A binder has to pull an exposed protein surface away from water, covering its greasy side chains without leaving its polar groups unpartnered. This site on the acyl-coenzyme A thioesterase THEM4 from Galdieria presents both kinds, with phenylalanines and leucines lying among loops and charged residues.

The target sequence: MTFSHENDKRDNNNVQNNLEEEFNSVCMQVEDAGSTPFDVKFMAKVLPIKEEQHFIAANKEFSVRMFHKKEENKVTYVVRSGERVQGPPGYVHGGAIATLLDDCLGSAVFLSGSFAMTANLNINYRKPIPLNSVRTVEAFFEKQEGRKLYAKGCIYDKDGSVHAEATGLFVVPRHLSQEK

The starting design, a 64-residue minibinder: MEELLEIYQRALDPKQYEEALKELIEIAENSKDELERIIAKIFIKIARAYIENGDDWEKVLSLD

Backbone model:
């Protein structure tokens, strides 16, 4: 029966087009709410590694647009997840979720004015994220205590409920925290 | 923003450091783009630490 193969191919194209439209629509909503886009390349190039060697920038199974709202100390990622980030069947791997949260919290810290490295990341996984979906990650820079910088964040479902939440401790390397 | 990255990369080269650092400072103080000012200030700190510590990322990234 050839009909199911042709129907599956056509259905898959429609799914990908709908995801693209949803991704763009959510990005427009974030920008319309007052956030300013920024480019992941600048974060990835702080250290002299090639983009194809960078863990997030090289991962083609995520599409990420990044936004900053300075008056709220907030970073927002709009994320489209493909299939090759699978953990449980049909759902995004918990390590991929951790990577998104770590990166987004780290961006909130970076844009607060410091380069700092993750020292602790605590994640509460509330409910799974389906593959082939669009979701938002929000992170907030909270405070600085000397070399210690604190941030928190969440990954949200479309209805505003929480997929996962995190707190993070980031530490400024010793030689970057000294005057002169 | 692509120009900012080029300047930063030159600031990590000891032969180009002094002039590139001046360019980063100009951006950090005068750019109309707030993100460029934030990023330039961070790049200045990193480039200065890198050059002053003997072009050694291990020292720059050390938490100890």
């Amino acid at each position: 029966m050839t009909f199911s193969h042709e129907n599956d191919k056509r259905d898959n194209n429609n799914v990908q087009n709908n995801l693209e439209e949803e991704f763009n629509s959510v990005c427009m909503q974030v920008e319309d709410a007052g956030s300013t886009p920024f480019d992941v390349k600048f974060m990835a190039k702080v250290l002299p590694i090639k983009e194809e060697q960078h863990f997030i920038a090289a991962n083609k199974e995520f599409s990420v647009r990044m936004f900053h709202k300075k008056e709220e100390n907030k970073v927002t990622y709009v994320v489209r997840s493909g299939e090759r980030v699978q953990g449980p069947p049909g759902y995004v791997h918990g390590g991929a979720i951790a990577t998104l949260l770590d990166d987004c919290l780290g961006s909130a810290v970076f844009l607060s004015g410091s380069f700092a490295m993750t020292a602790n990341l605590n994640i509460n996984y509330r409910k799974p994220i389906p593959l082939n979906s669009v979701r938002t990650v929000e992170a907030f820079f909270e405070k600085q205590e000397g070399r210690k910088l604190y941030a928190k964040g969440c990954i949200y479902d479309k209805d505003g409920s929480v997929h996962a939440e995190a707190t993070g401790l980031f530490v400024v390397p010793r030689h970057l925290s000294q005057e002169k | 923003m692509e120009e900012l990255l080029e300047i930063y990369q030159r600031a990590l080269d000891p032969k180009q450091y002094e002039e590139a650092l001046k360019e980063l400072i100009e951006i950090a103080e005068n750019s109309k783009d707030e993100l460029e000012r934030i990023i330039a200030k961070i790049f200045i700190k990193i480039a200065r630490a890198y050059i002053e510590n003997g072009d050694d990322w291990e020292k720059v990234l050390s938490l100890d």

Every structure and binding outcome here is computed, and none is measured. Each candidate is made from, and compared with, the best design so far, called the template.

At the start, the binder's first helix lies against target F42, K45 and V46. Its third helix runs from target L111 past F115 to H175, and its fourth meets target L47, P48 and L176. The binder's tail makes backbone hydrogen bonds to target R147 and R174.

The first candidate carries E34K, A49I and L63Q, and its predicted affinity is far worse. In the template, these positions touch target K70, H175, and the V171/P173 pair, respectively. The candidate cannot be placed reliably, so its contacts are unknown. A polar glutamine on that greasy pair is one suspect among three.

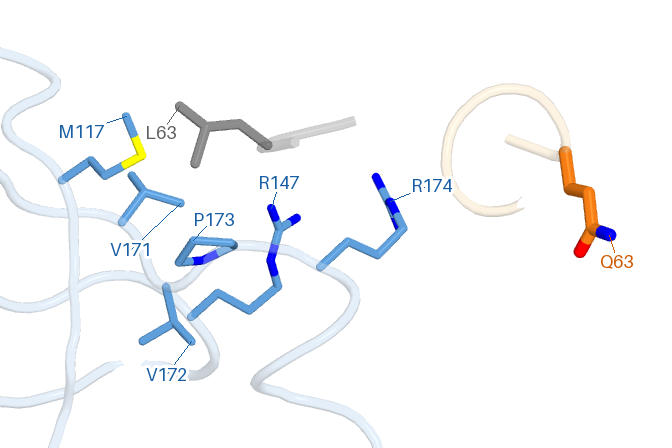
L63Q, laid onto the template's pose near target V171 and P173, with the old side chain gray, the new one orange and target residues blue. The close-ups each come from a single predicted structure, whose polar contacts are dashed; the text counts only contacts that most of the models share.

Introducing E34K, I46F and L63M lowers predicted affinity. Binder M63 keeps the leucine's contacts, and F46 adds target V46 and L47 to F115 and L176, but binder L61 loses target M117. The ring may crowd its neighbors, or binder K34 may sit poorly beside the like charge of target K70.

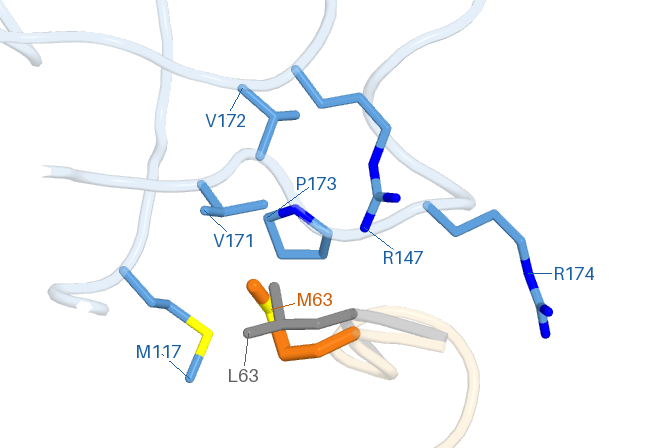
L63M beside target R147, V171 and P173.

With N53F and L61F, the modelled interface is likely about as good as the template's, which stays. Binder F53 touches target H175 just as the asparagine does. Binder F61 gives up target M117 and gains V46, P173 and L176, while binder V60 loses L176. The gains and losses may simply cancel.

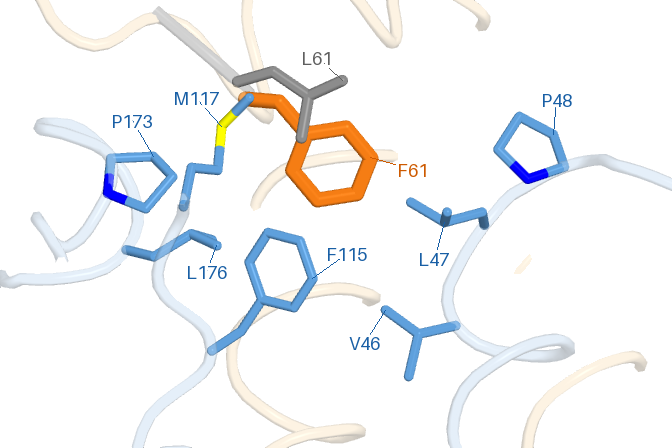
L61F among target V46, L47, F115, M117, P173 and L176.

Next come I46E and N53Q, and predicted affinity falls steeply. No dependable binding arrangement emerges. In the template, binder I46 covers target F115 and L176, where a carboxylate would probably shed water without finding a partner. That seems a likelier cause than the mild change beside target H175.

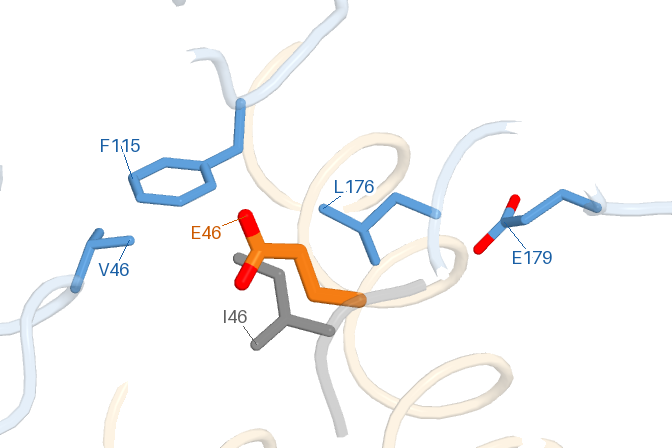
I46E near target F115 and L176.

Putting I38V, I46K and E52Q into the binder greatly weakens predicted binding, again leaving its placement uncertain. Binder I38 originally touches target L111, while E52 has no lasting partner. Both charges at position 46 have now accompanied the same result, suggesting that it needs to stay nonpolar.

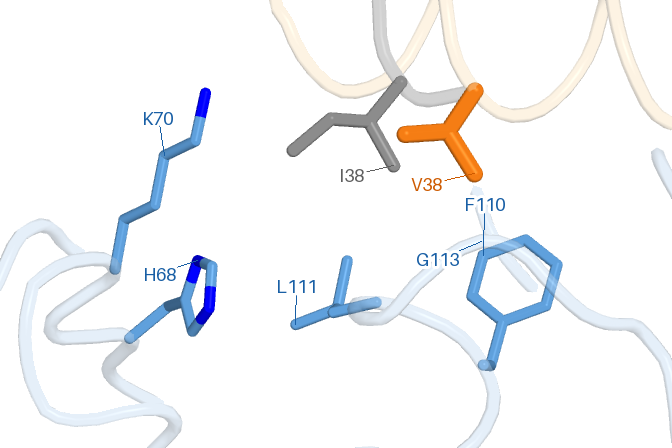
I38V near target F110, L111 and G113.

For I38K and A49V, the predicted interface is better, and this candidate becomes the template. Binder position 38 moves from target L111 to G113, and V49 reaches target L176 as well as H175, plausibly filling space that alanine leaves open. Binder I39, F43 and R48 pick up target F110, F42 and E179, respectively, while E34 and N53 lose their contacts. Either change could be responsible.

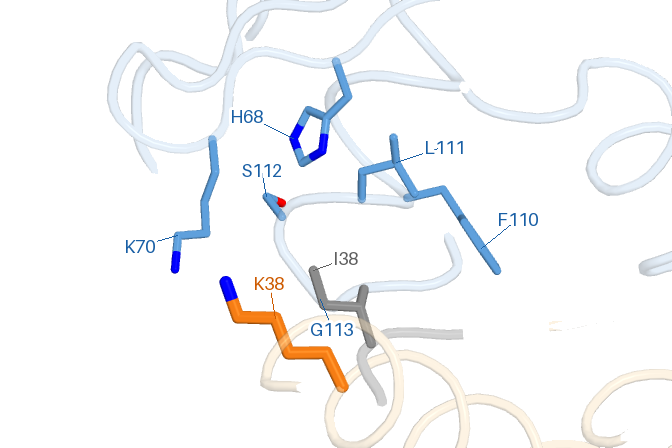
I38K beside target L111, S112 and G113.

The following candidate combines D55L, L61F and L63V. Predicted affinity improves, and all three are carried forward. Binder F61 adds target P48 to L47, F115 and M117, a nonpolar cluster that should suit a ring. Binder V63 lets go of target P173 but keeps M117, V171 and the backbone bond to R147. Position 55 has no consistent contact either way. Since L61F earlier came with no net gain, its benefit may depend on its surroundings.

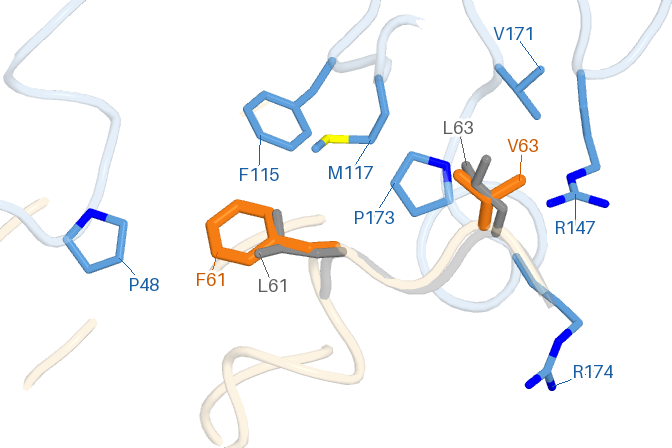
L63V and L61F among target P48, F115, M117, R147 and V171.

Introducing V49A, V60L and D64N reduces predicted affinity. Binder A49 only grazes target H175 and L176, and binder K45, R48 and position 49 all lose target E179. Binder L60 and N64 keep their predecessors' partners, target L176 and R174, so the shortened side chain at 49 is the likeliest explanation.

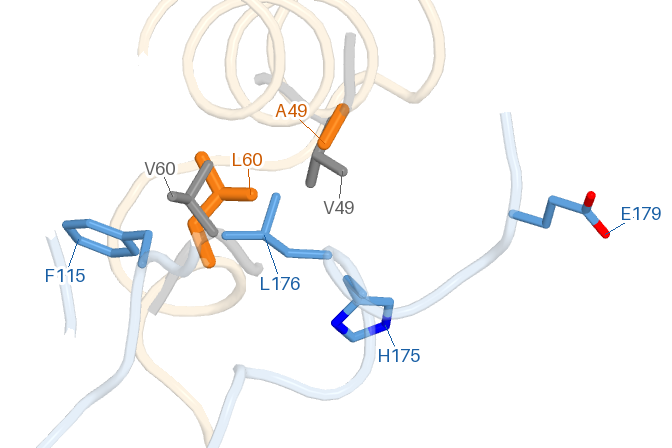
V49A and V60L near target H175, L176 and E179.

With F43L, V49Y and S62R, the modelled interface is far worse than the template's. Binder Y49 gains a hydrogen bond to target H175 but loses E179, and L43 no longer reaches target F42. Binder R62 lacks the serine's backbone pairing with target R174. One new hydrogen bond apparently cannot repay these losses.

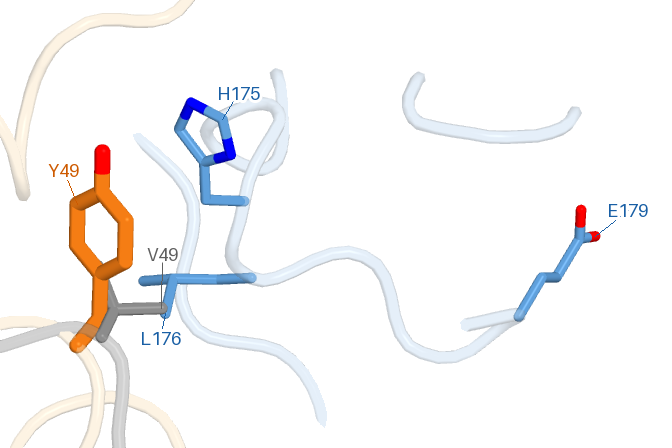
V49Y beside target H175, L176 and E179.

V60I and F61L come next, and predicted affinity drops sharply. Binder I60 still meets target L176, but L61 loses target P48. Farther off, binder E34 loses a salt bridge to target K70, and R48 loses target E179 and K180. The smaller side chain at 61 may let the whole binder settle differently, though V60I could contribute.

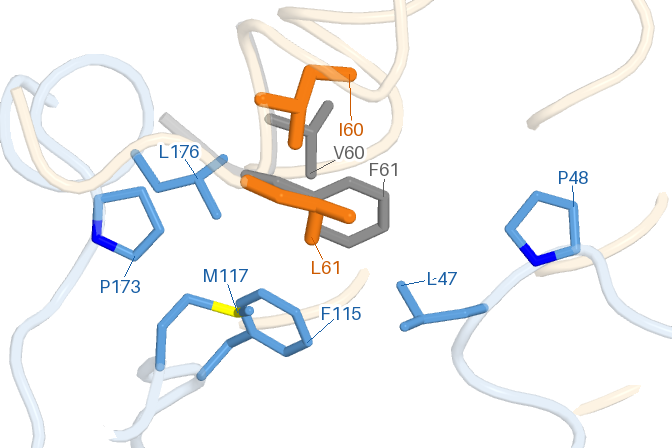
F61L and V60I near target L47, P48, F115 and L176.

Bringing in Y8Q and F61M weakens predicted binding greatly. Binder Y8 lies on target V46 and hydrogen bonds to its backbone, whereas glutamine merely brushes target K45. Binder M61 keeps only target M117, losing L47, P48 and F115. Removing both rings probably uncovers much of this greasy patch.

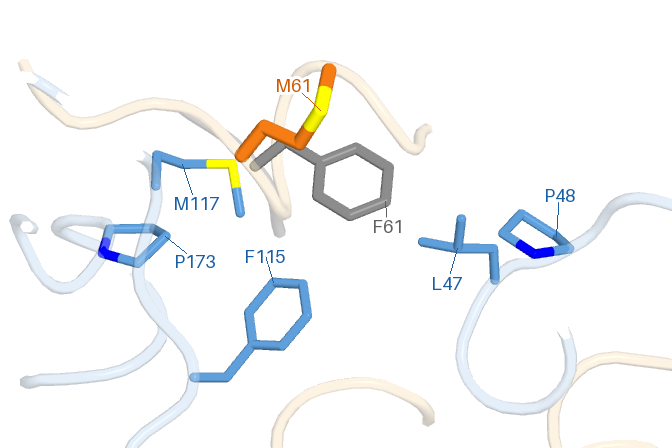
F61M among target L47, P48, F115 and M117.

For K38N, F43M and V63K, the predicted interface is much poorer. Binder N38 adds a hydrogen bond to the backbone of target L111, but M43 loses target F42. Binder K63 retains only target M117, giving up V171 and the bond to R147. Like glutamine earlier, lysine may be too polar for this spot.

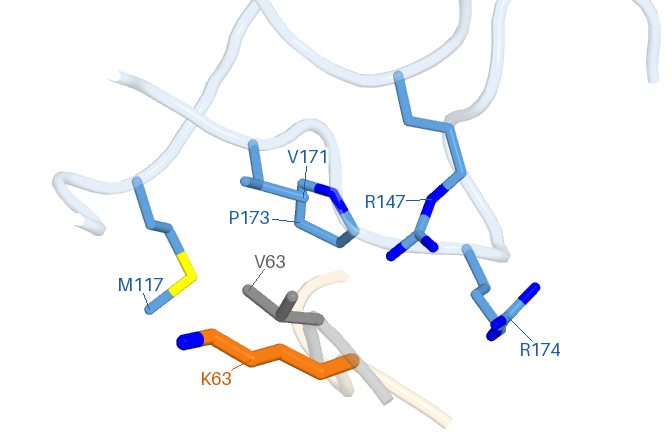
V63K near target M117, R147 and V171.

The next candidate has I39Y, W57L and V60F, and its predicted affinity is far lower. The binder shifts on the target. Its Y39 trades target F38 and F42 for the F110 to F115 stretch, bonding to the backbone there. Binder F60 adds target F115, while L57 loses target P48. The two new rings may force a less favorable fit.

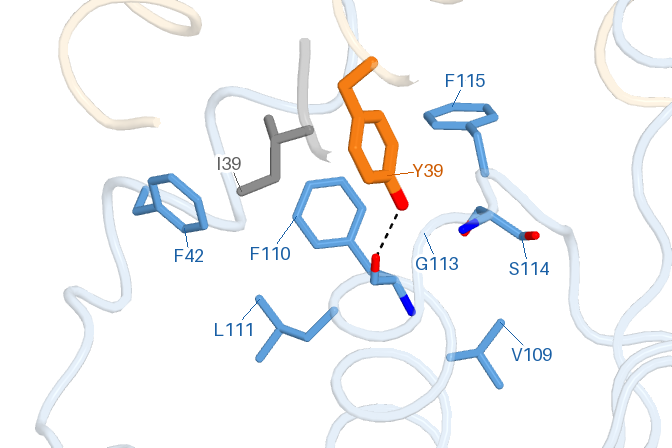
I39Y near target F42, F110, S114 and F115.

Introducing Q9H and D64N raises predicted affinity, and the template takes both. Where binder Q9 only skims target K45, histidine hydrogen bonds to its backbone, plausibly steadying the first helix. Binder N64 keeps the aspartate's backbone bond to target R174. The visible gain is at position 9, although removing a charge at 64 may also matter.

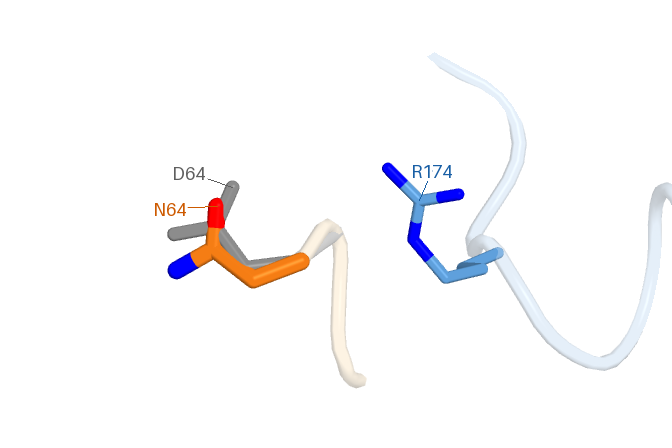
D64N beside target R174.

With L35F and R48G, the modelled interface is far worse. Binder F35 touches the same target residues as leucine: F38, H68 and L111. Glycine, however, gives up the arginine's contact with target E179 and its hydrogen bond to the K180 backbone. It may also loosen the third helix, where binder K38, I39 and K45 lose contacts.

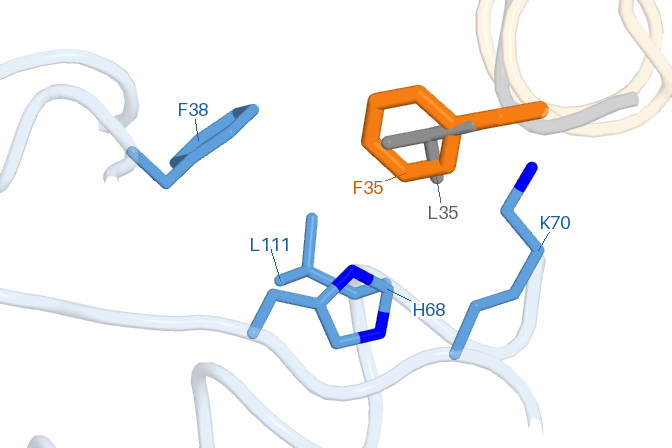
L35F among target F38, H68 and L111.

A candidate with L35M and F61Y follows, and predicted affinity falls a long way. Binder M35 keeps target L111 but loses F38 and H68, and binder E52 comes close to the like-charged target E179. Binder Y61 retains target L47, P48 and F115, so its contacts show no fault, though burying a hydroxyl there could be costly.

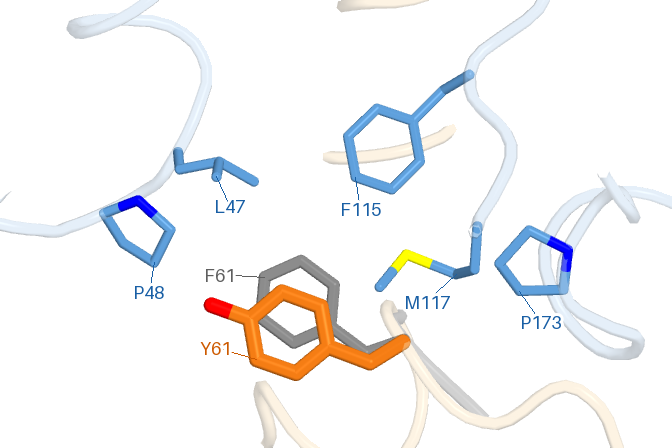
F61Y among target L47, P48 and F115.

Adding Y8E and V49I sharply lowers predicted affinity. Binder E8 loses both the tyrosine's contact and its hydrogen bond with target V46, and binder E2 approaches the like charge of target D39. Binder I49 keeps target H175 and L176 but loses E179, hinting that even one extra carbon alters the fit.

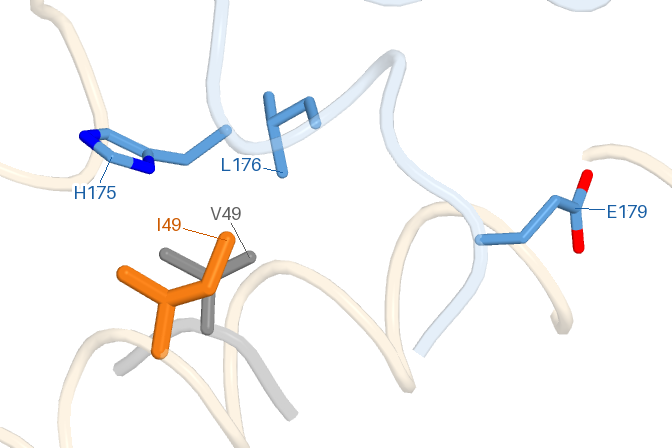
V49I beside target H175, L176 and E179.

The best design overall carries Q9H, I38K, A49V, D55L, L61F, L63V and D64N. Its predicted binding is far better than the starting design's, and its interface is modelled with confidence.

Its sequence: MEELLEIYHRALDPKQYEEALKELIEIAENSKDELERKIAKIFIKIARVYIENGLDWEKVFSVN

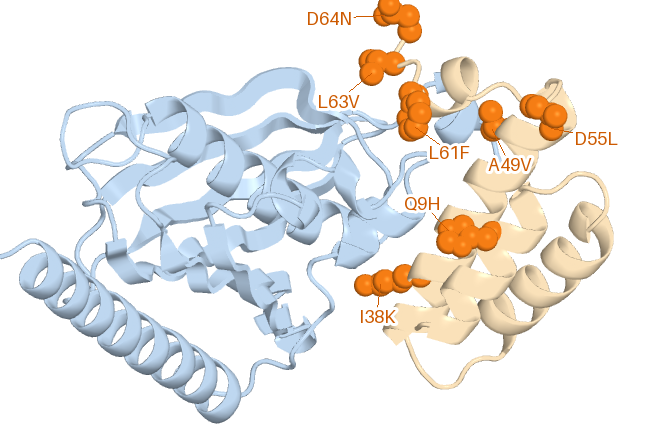
The final complex, with the target pale blue, the binder pale orange and side chains that differ from the start as orange spheres.

Because the changes always come in groups, what this target wants is inferred from patterns. The predictions favor a nonpolar center of closely fitted side chains: binder I46 on target F115 and L176, F61 on target L47, P48 and F115, and V49 on target H175 and L176. Around them, binder L35, I39, I42 and F43 cover the target's F38, F42 and F110 region, W57 meets target P48, V60 meets target L176, and V63 meets target M117 and V171.

At the rim, the predictions favor polar groups that find the target's backbone: binder Y8 with target V46, H9 with target K45, and R48 with target K180, alongside E179. Binder K38 lies along target S112 and G113, and the tail keeps its backbone bonds to target R147 and R174.

The predictions argue against charge at binder position 46, polar side chains at 63, replacing the rings at 8, 43 and 61, glycine at 48, and anything larger than valine at 49 or 60. An added hydrogen bond is not expected to help much if it comes at the expense of the nonpolar fit.